Client: How does a small helical binder cover a site that mixes aromatic rings with acidic and basic side chains? The target is a DUF600 domain-containing protein from Vibrionaceae.

Target sequence: MNHTQDPQEIYEKIGQLIWSIFPDNGLEAYFYMQIYKTSTEKVYNWLTENGDKARYGFGDAPYNVYDKIEEQLKVLQQHEIFKKEPWTHCKVTVTDEGKLTINFAYIENENSWPGLYMRGVSELTVEEADEYGIPYEDWVKQQNKKAKA

Starting minibinder, 73 residues: MSFEEKLEKLLAKAEELKARLEEYKGDPEEARRFYQRFSDYILSVARRDDFDEEEVEAALREVDEELDRILNR

Co-folded model of the target and the binder:
Amino acid sequence: MNHTQDPQEIYEKIGQLIWSIFPDNGLEAYFYMQIYKTSTEKVYNWLTENGDKARYGFGDAPYNVYDKIEEQLKVLQQHEIFKKEPWTHCKVTVTDEGKLTINFAYIENENSWPGLYMRGVSELTVEEADEYGIPYEDWVKQQNKKAKA
Amino acid sequence: MSFEEKLEKLLAKAEELKARLEEYKGDPEEARRFYQRFSDYILSVARRDDFDEEEVEAALREVDEELDRILNR
Repeated sequence: MNHTQDPQEIYEKIGQLIWSIFPDNGLEAYFYMQIYKTSTEKVYNWLTENGDKARYGFGDAPYNVYDKIEEQLKVLQQHEIFKKEPWTHCKVTVTDEGKLTINFAYIENENSWPGLYMRGVSELTVEEADEYGIPYEDWVKQQNKKAKA
Repeated sequence: MSFEEKLEKLLAKAEELKARLEEYKGDPEEARRFYQRFSDYILSVARRDDFDEEEVEAALREVDEELDRILNR
């Protein structure tokens, strides 16, 4: 009688939360999250009508809404449907028509923080760099630096 | 400004923030949330290869202003 919460209810809550902050000039909104046992990181940005990527300034972000989305994604991460297919990273996409999609990835903790990639990027495969969102040209630059050393 | 230079600047700021937030006498949870928000902000900026030095400097000023407000009230 008690049973695992329906994942669709979680998806619907996430969609409602992202929609509540969906930017007036946005075509697609992206909520990225990484969740490890001892740390989390979350990023929100969107594609504008002009094709540019935009984000909130540090002091302007709707952090309360981000925290609510994080709570739902943590519940989703522990859901039994992922028991055999665990994940640590996700990208939630919402379009201006209200379509929600979520992509998942498993990335070991030592590969977190793609922005620190000059310290460890050269050891990534190109597939891992793509999964972490590291631009291919930056990955190639780090490979070239390693080869010259 | 190269990506590595931007990242180094943001990481140096993170160490500064960690040290200054140790001065905070109020709710330790508020200090933790502030640091977490800056950490998230670094990640959001680092995912862009097109952010420029003015954006970085504006962000650092905004962080300093917000930090000063919570430390000095």

Consultant: It has to cover nonpolar surface while leaving charged groups a partner or access to water. Here the binder's second helix lies against the target strand from T40 to V43, and its second and third helices both meet F58 on a target loop. All structures and outcomes here are computed predictions of binding, not measurements.

Client: What does V63F do to the starting parent?

Consultant: Binder V63, in the third helix, rests against target F58. The modelled interface deteriorates sharply. No reliable pose emerges, perhaps because a phenyl ring needs more room than this spot offers.

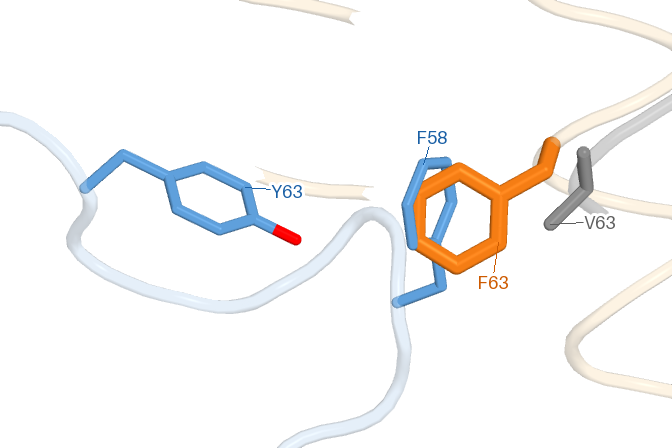
V63F near target F58 and Y63, with the old side chain gray, the new one orange and target residues blue. Only one of the repeated predictions is pictured each time, with dashes for its possible hydrogen bonds; some don't hold up in repeat predictions, and the text doesn't count them.

Client: And F34I?

Consultant: Binder F34 touches target F58 from the second helix. The edit comes out behind in the prediction, with an uncertain placement. Isoleucine is still hydrophobic, so the flat aromatic shape may be what matters.

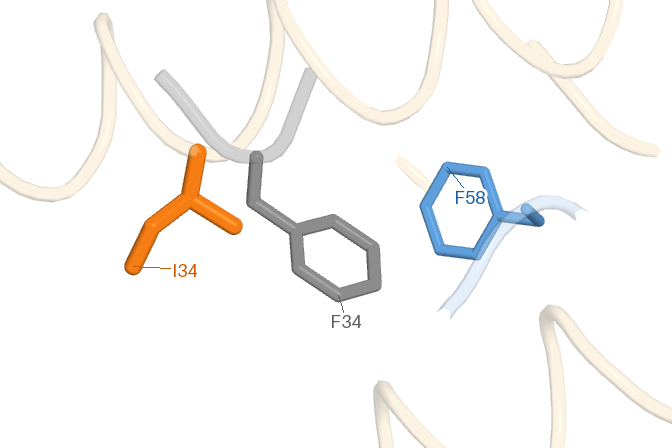
F34I beside target F58.

Client: What about D49M, in the loop after that helix?

Consultant: Binder D49 has no consistent target partner. The result is a predicted loss, with no dependable pose. The contacts do not explain it.

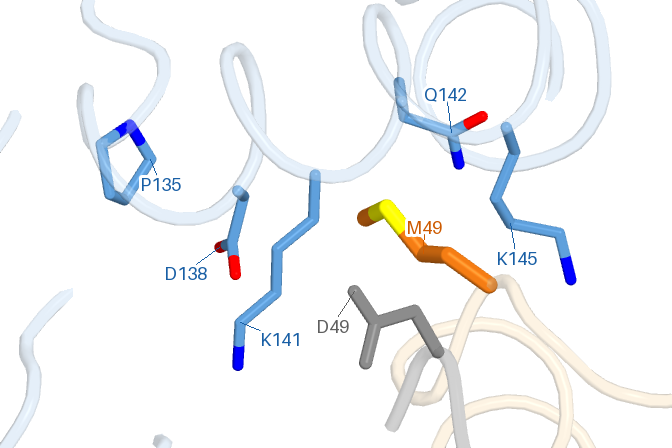
D49M with target P135, D138, K141, Q142 and K145.

Client: How do D40N and E62R fare together?

Consultant: Binder D40 forms a salt bridge with target K42 and hydrogen-bonds to its backbone, though it sits near the acidic target E41. Binder E62 hydrogen-bonds to the backbone of target F58. Computed binding goes down steeply, and the pose is unresolved. Losing either interaction could be responsible, and this round cannot separate them.

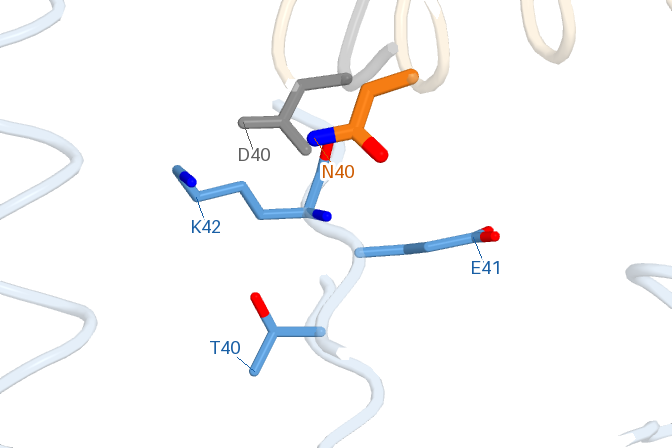
D40N beside target T40, E41 and K42.

Client: What happens with L43A?

Consultant: Binder L43, in the second helix, lies against target E41 and V43. The modelled interface improves, and this becomes the parent. Alanine keeps only the E41 contact, and the binder shifts. Its V45 now touches target R55, while its D50 and E55 form salt bridges with that arginine. Target F58 loses the hydrogen bond from binder E62 and the contact from binder E66. A smaller side chain probably lets the helix settle differently against the strand.

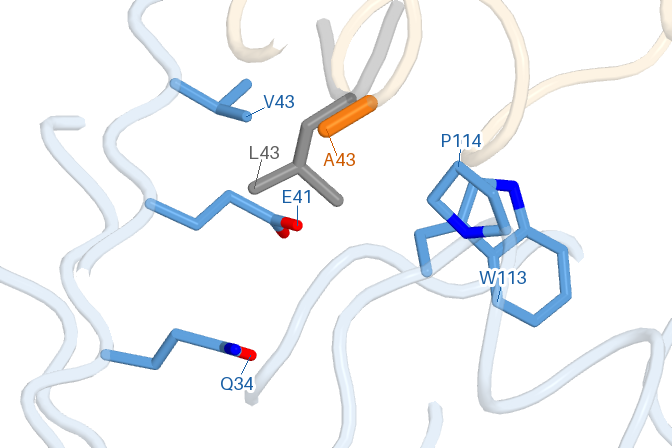
L43A among target Q34, E41, V43, W113 and P114.

Client: On that parent, what does D40A do?

Consultant: Binder D40 still holds target K42 by both side chain and backbone. The calculation strongly disfavors the edit and gives no trustworthy pose. Alanine can make neither polar interaction, which suggests that the aspartate is an anchor.

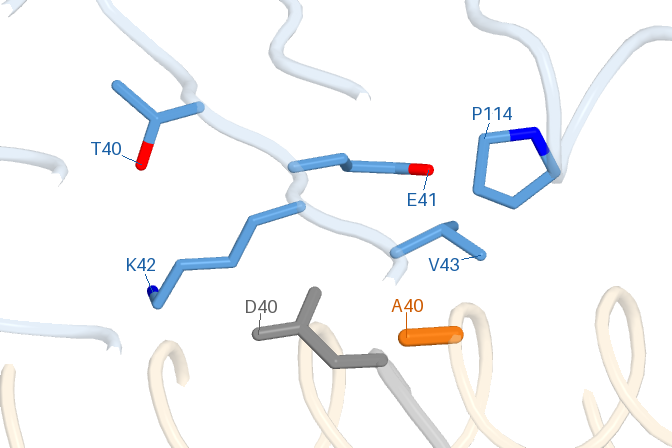
D40A near target T40, E41, K42 and V43.

Client: And R37S?

Consultant: Binder R37 lies against target Y63 and pairs with target D67. Computed binding is essentially unchanged, so the parent stays. Serine touches target F58 and Y63 in a shifted pose, where binder R32 takes over the D67 salt bridge and binder R33 and Q36 reach Y63. The hydrogen bond to target T40, the salt bridge to target K42 and a contact with target G57 disappear. The exchanges seem to cancel.

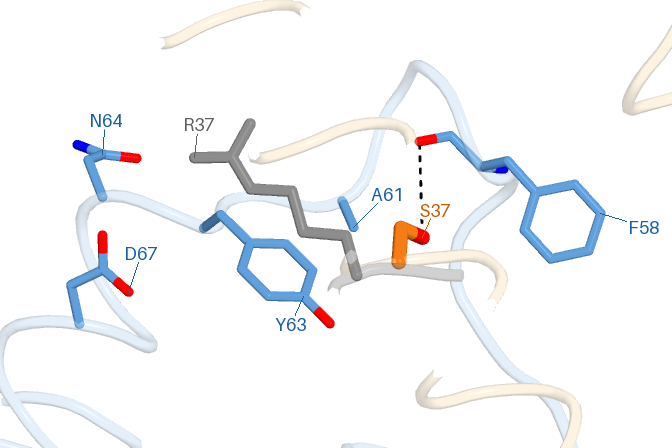
R37S with target F58, Y63 and D67.

Client: What comes of combining Q36L and D40E?

Consultant: Binder Q36 hydrogen-bonds to the backbone of target T40, close to where binder D40 holds target K42. The pair brings a large predicted loss, and the binder has no clear placement. Leucine's side chain cannot hydrogen-bond, and glutamate keeps the charge but may reach too far. Either could be the cause.

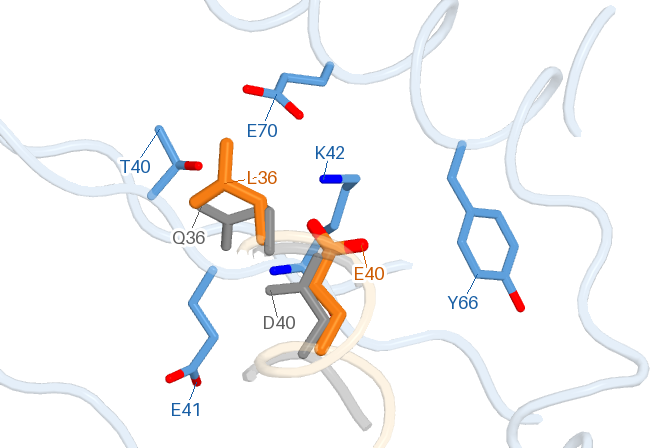
Q36L and D40E near target T40, E41 and K42.

Client: How about I42L?

Consultant: Binder I42 makes no lasting contact with the target. The variant falls behind in the prediction and lacks a reliable pose. The contacts offer no explanation, though moving the branch point might disturb the binder's own packing.

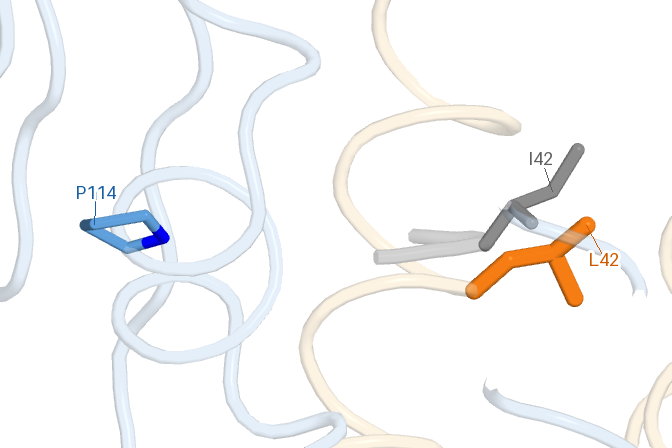
I42L with target P114.

Client: And F38R?

Consultant: Binder F38 is another ring against target F58. Computed binding drops a long way, leaving the pose uncertain. A flexible, charged side chain probably cannot replace that nonpolar surface.

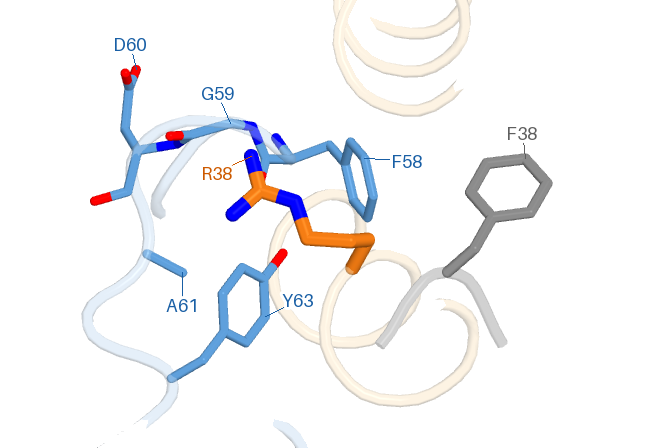
F38R near target F58, G59, D60, A61 and Y63.

Client: What does R48S do in the loop?

Consultant: Binder R48 touches target K53 in the parent. The edit gives a large predicted gain and is carried forward. The binder repositions, and serine hydrogen-bonds to target R55. Removing a positive charge near two basic target residues likely relieves repulsion, and the new bond may add to that.

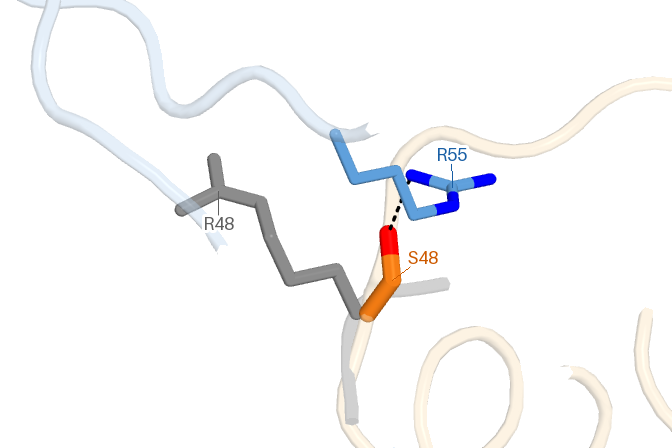
R48S beside target R55.

Client: What about F38H with D50E?

Consultant: Binder F38 meets target F58, and binder D50 forms a salt bridge with target R55. This round comes out far behind in the prediction, with no settled pose. Histidine is smaller and more polar than phenylalanine, while glutamate moves the charge outward. Their separate effects are unknown.

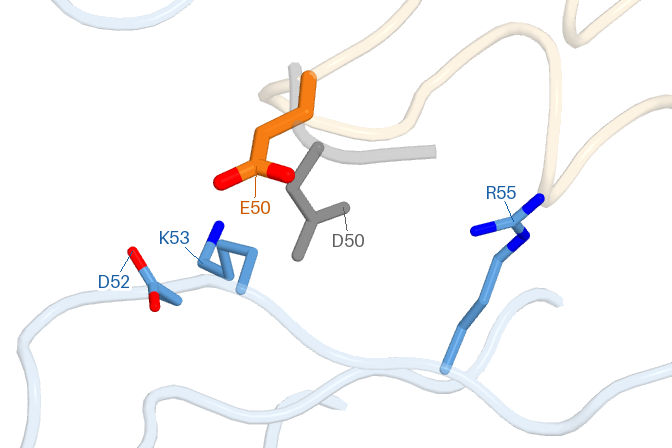
D50E with target D52, K53 and R55.

Client: How does Y41K fare?

Consultant: Binder Y41 covers target G57 and F58. The modelled interface deteriorates severely, and no pose is convincing. Lysine's narrow, charged chain is probably a poor substitute for a broad ring.

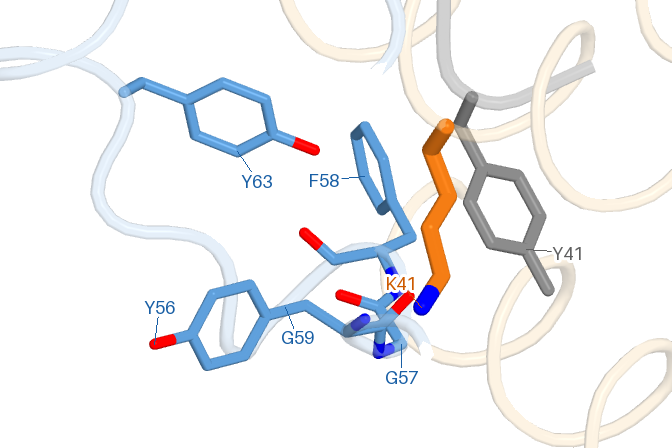
Y41K near target Y56, G57 and F58.

Client: And Y41R?

Consultant: It replaces the same tyrosine over target G57 and F58. It too is strongly disfavored by the calculation, again without a dependable pose. Even arginine's flat end group does not compensate, suggesting a preference for an uncharged ring.

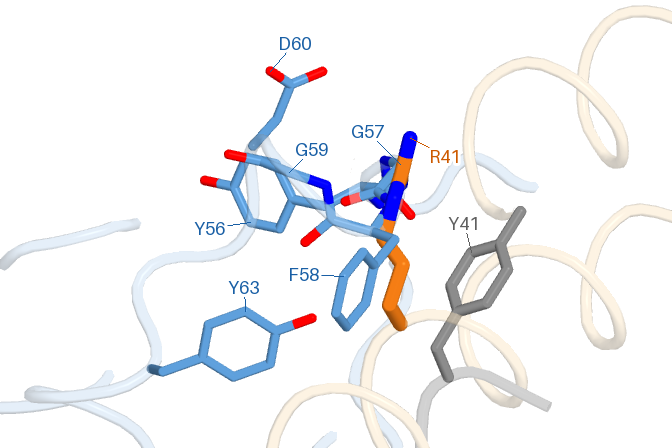
Y41R near target G57, F58 and D60.

Client: What happens with A46M and R47I, at the end of the second helix?

Consultant: Binder A46 has no regular partner, while binder R47 pairs with target E41 and hydrogen-bonds to the backbone of target M118. Computed binding goes up, and both edits join the parent. In a shifted pose, methionine reaches target W113, P114 and Y117, and isoleucine meets target Y32 and V43. Binder S39 gains a hydrogen bond to target E41, although binder R37 loses target D67 and binder Y41 loses target G57. The added hydrophobic contact plausibly outweighs the lost polar bonds, but neither edit can be credited alone.

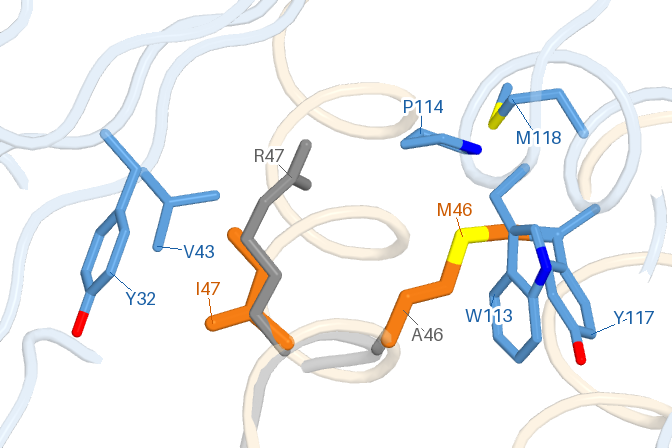
A46M and R47I among target Y32, V43, W113, P114, Y117 and M118.

Client: What does M46A do alongside D50E?

Consultant: Binder M46 spans target W113, P114 and Y117, and binder D50 holds target R55 through a salt bridge and a backbone hydrogen bond. The outcome is a predicted loss. Alanine touches only Y117, and glutamate scarcely grazes R55. Binder S39 loses its bond to target E41, while binder Y41 regains target G57 and binder S48 bonds to R55. Both edited positions give up contact, so both may contribute.

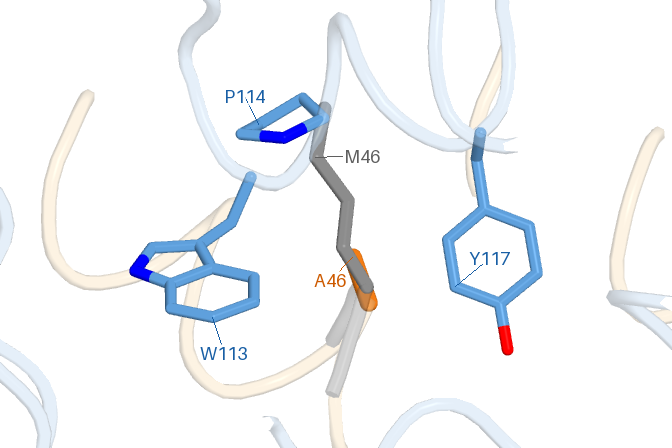
M46A beside target W113, P114 and Y117.

Client: And I47F?

Consultant: Binder I47 sits against target Y32 and V43. The modelled interface deteriorates. Phenylalanine keeps both partners and adds target W113 and Y117, and the shifted binder gains contacts with target G57 and R55. However, binder D40 moves close to the like charge of target E41. That repulsion, or the bulk of the ring, may cost more than the extra contacts return.

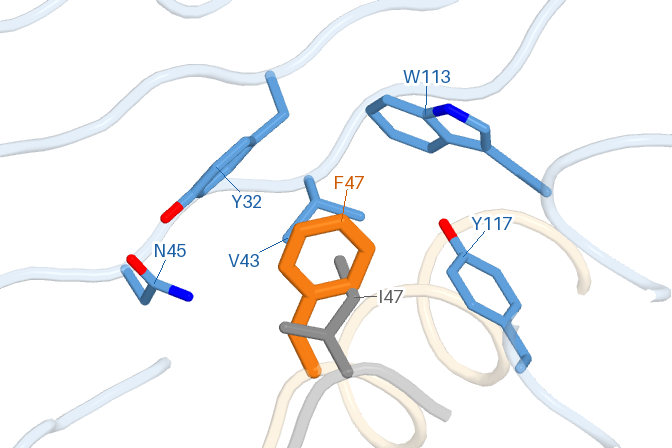
I47F among target Y32, V43, N45, W113 and Y117.

Client: Which design ranks highest overall?

Consultant: The one carrying L43A, A46M, R47I and R48S. It comes out far ahead of the start in the prediction, and its interface is modelled with confidence.

Its sequence: MSFEEKLEKLLAKAEELKARLEEYKGDPEEARRFYQRFSDYIASVMISDDFDEEEVEAALREVDEELDRILNR

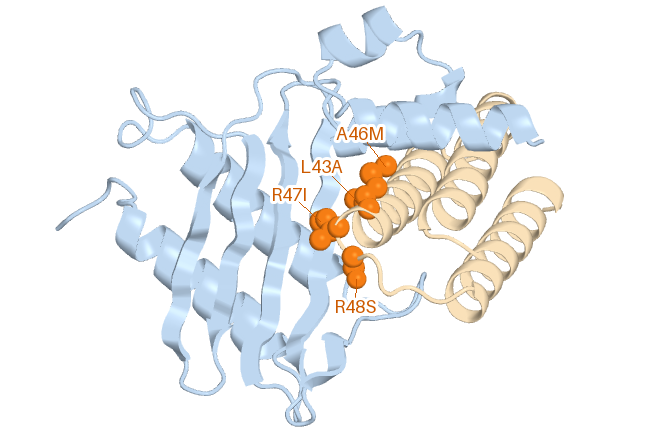
The whole final complex, with the target pale blue, the binder pale orange and side chains that differ from the start as orange spheres.

Client: So what does this target want from a binder?

Consultant: Around target F58, the predictions favor aromatic rings at binder positions 34, 38 and 41, with a compact valine at 63. Along the target strand they favor binder D40 facing K42 and a small residue at binder position 43, accompanied by hydrogen bonds from binder Q36 and S39 to target T40 and E41. Binder M46 and I47 are favored as a pair over the nonpolar patch of target Y32, V43, W113, P114 and Y117. Near target R55, the preferred design offers acidic D50 and E55 and a small, neutral S48, whose hydrogen bond comes and goes.

The predictions argue against positive charges in place of binder F38 or Y41, arginine at 48, phenylalanine at 47 or 63, and replacing D40. Binder position 37 tolerates serine, but even positions without steady target contact, such as 42 and 49, can carry a predicted cost when changed.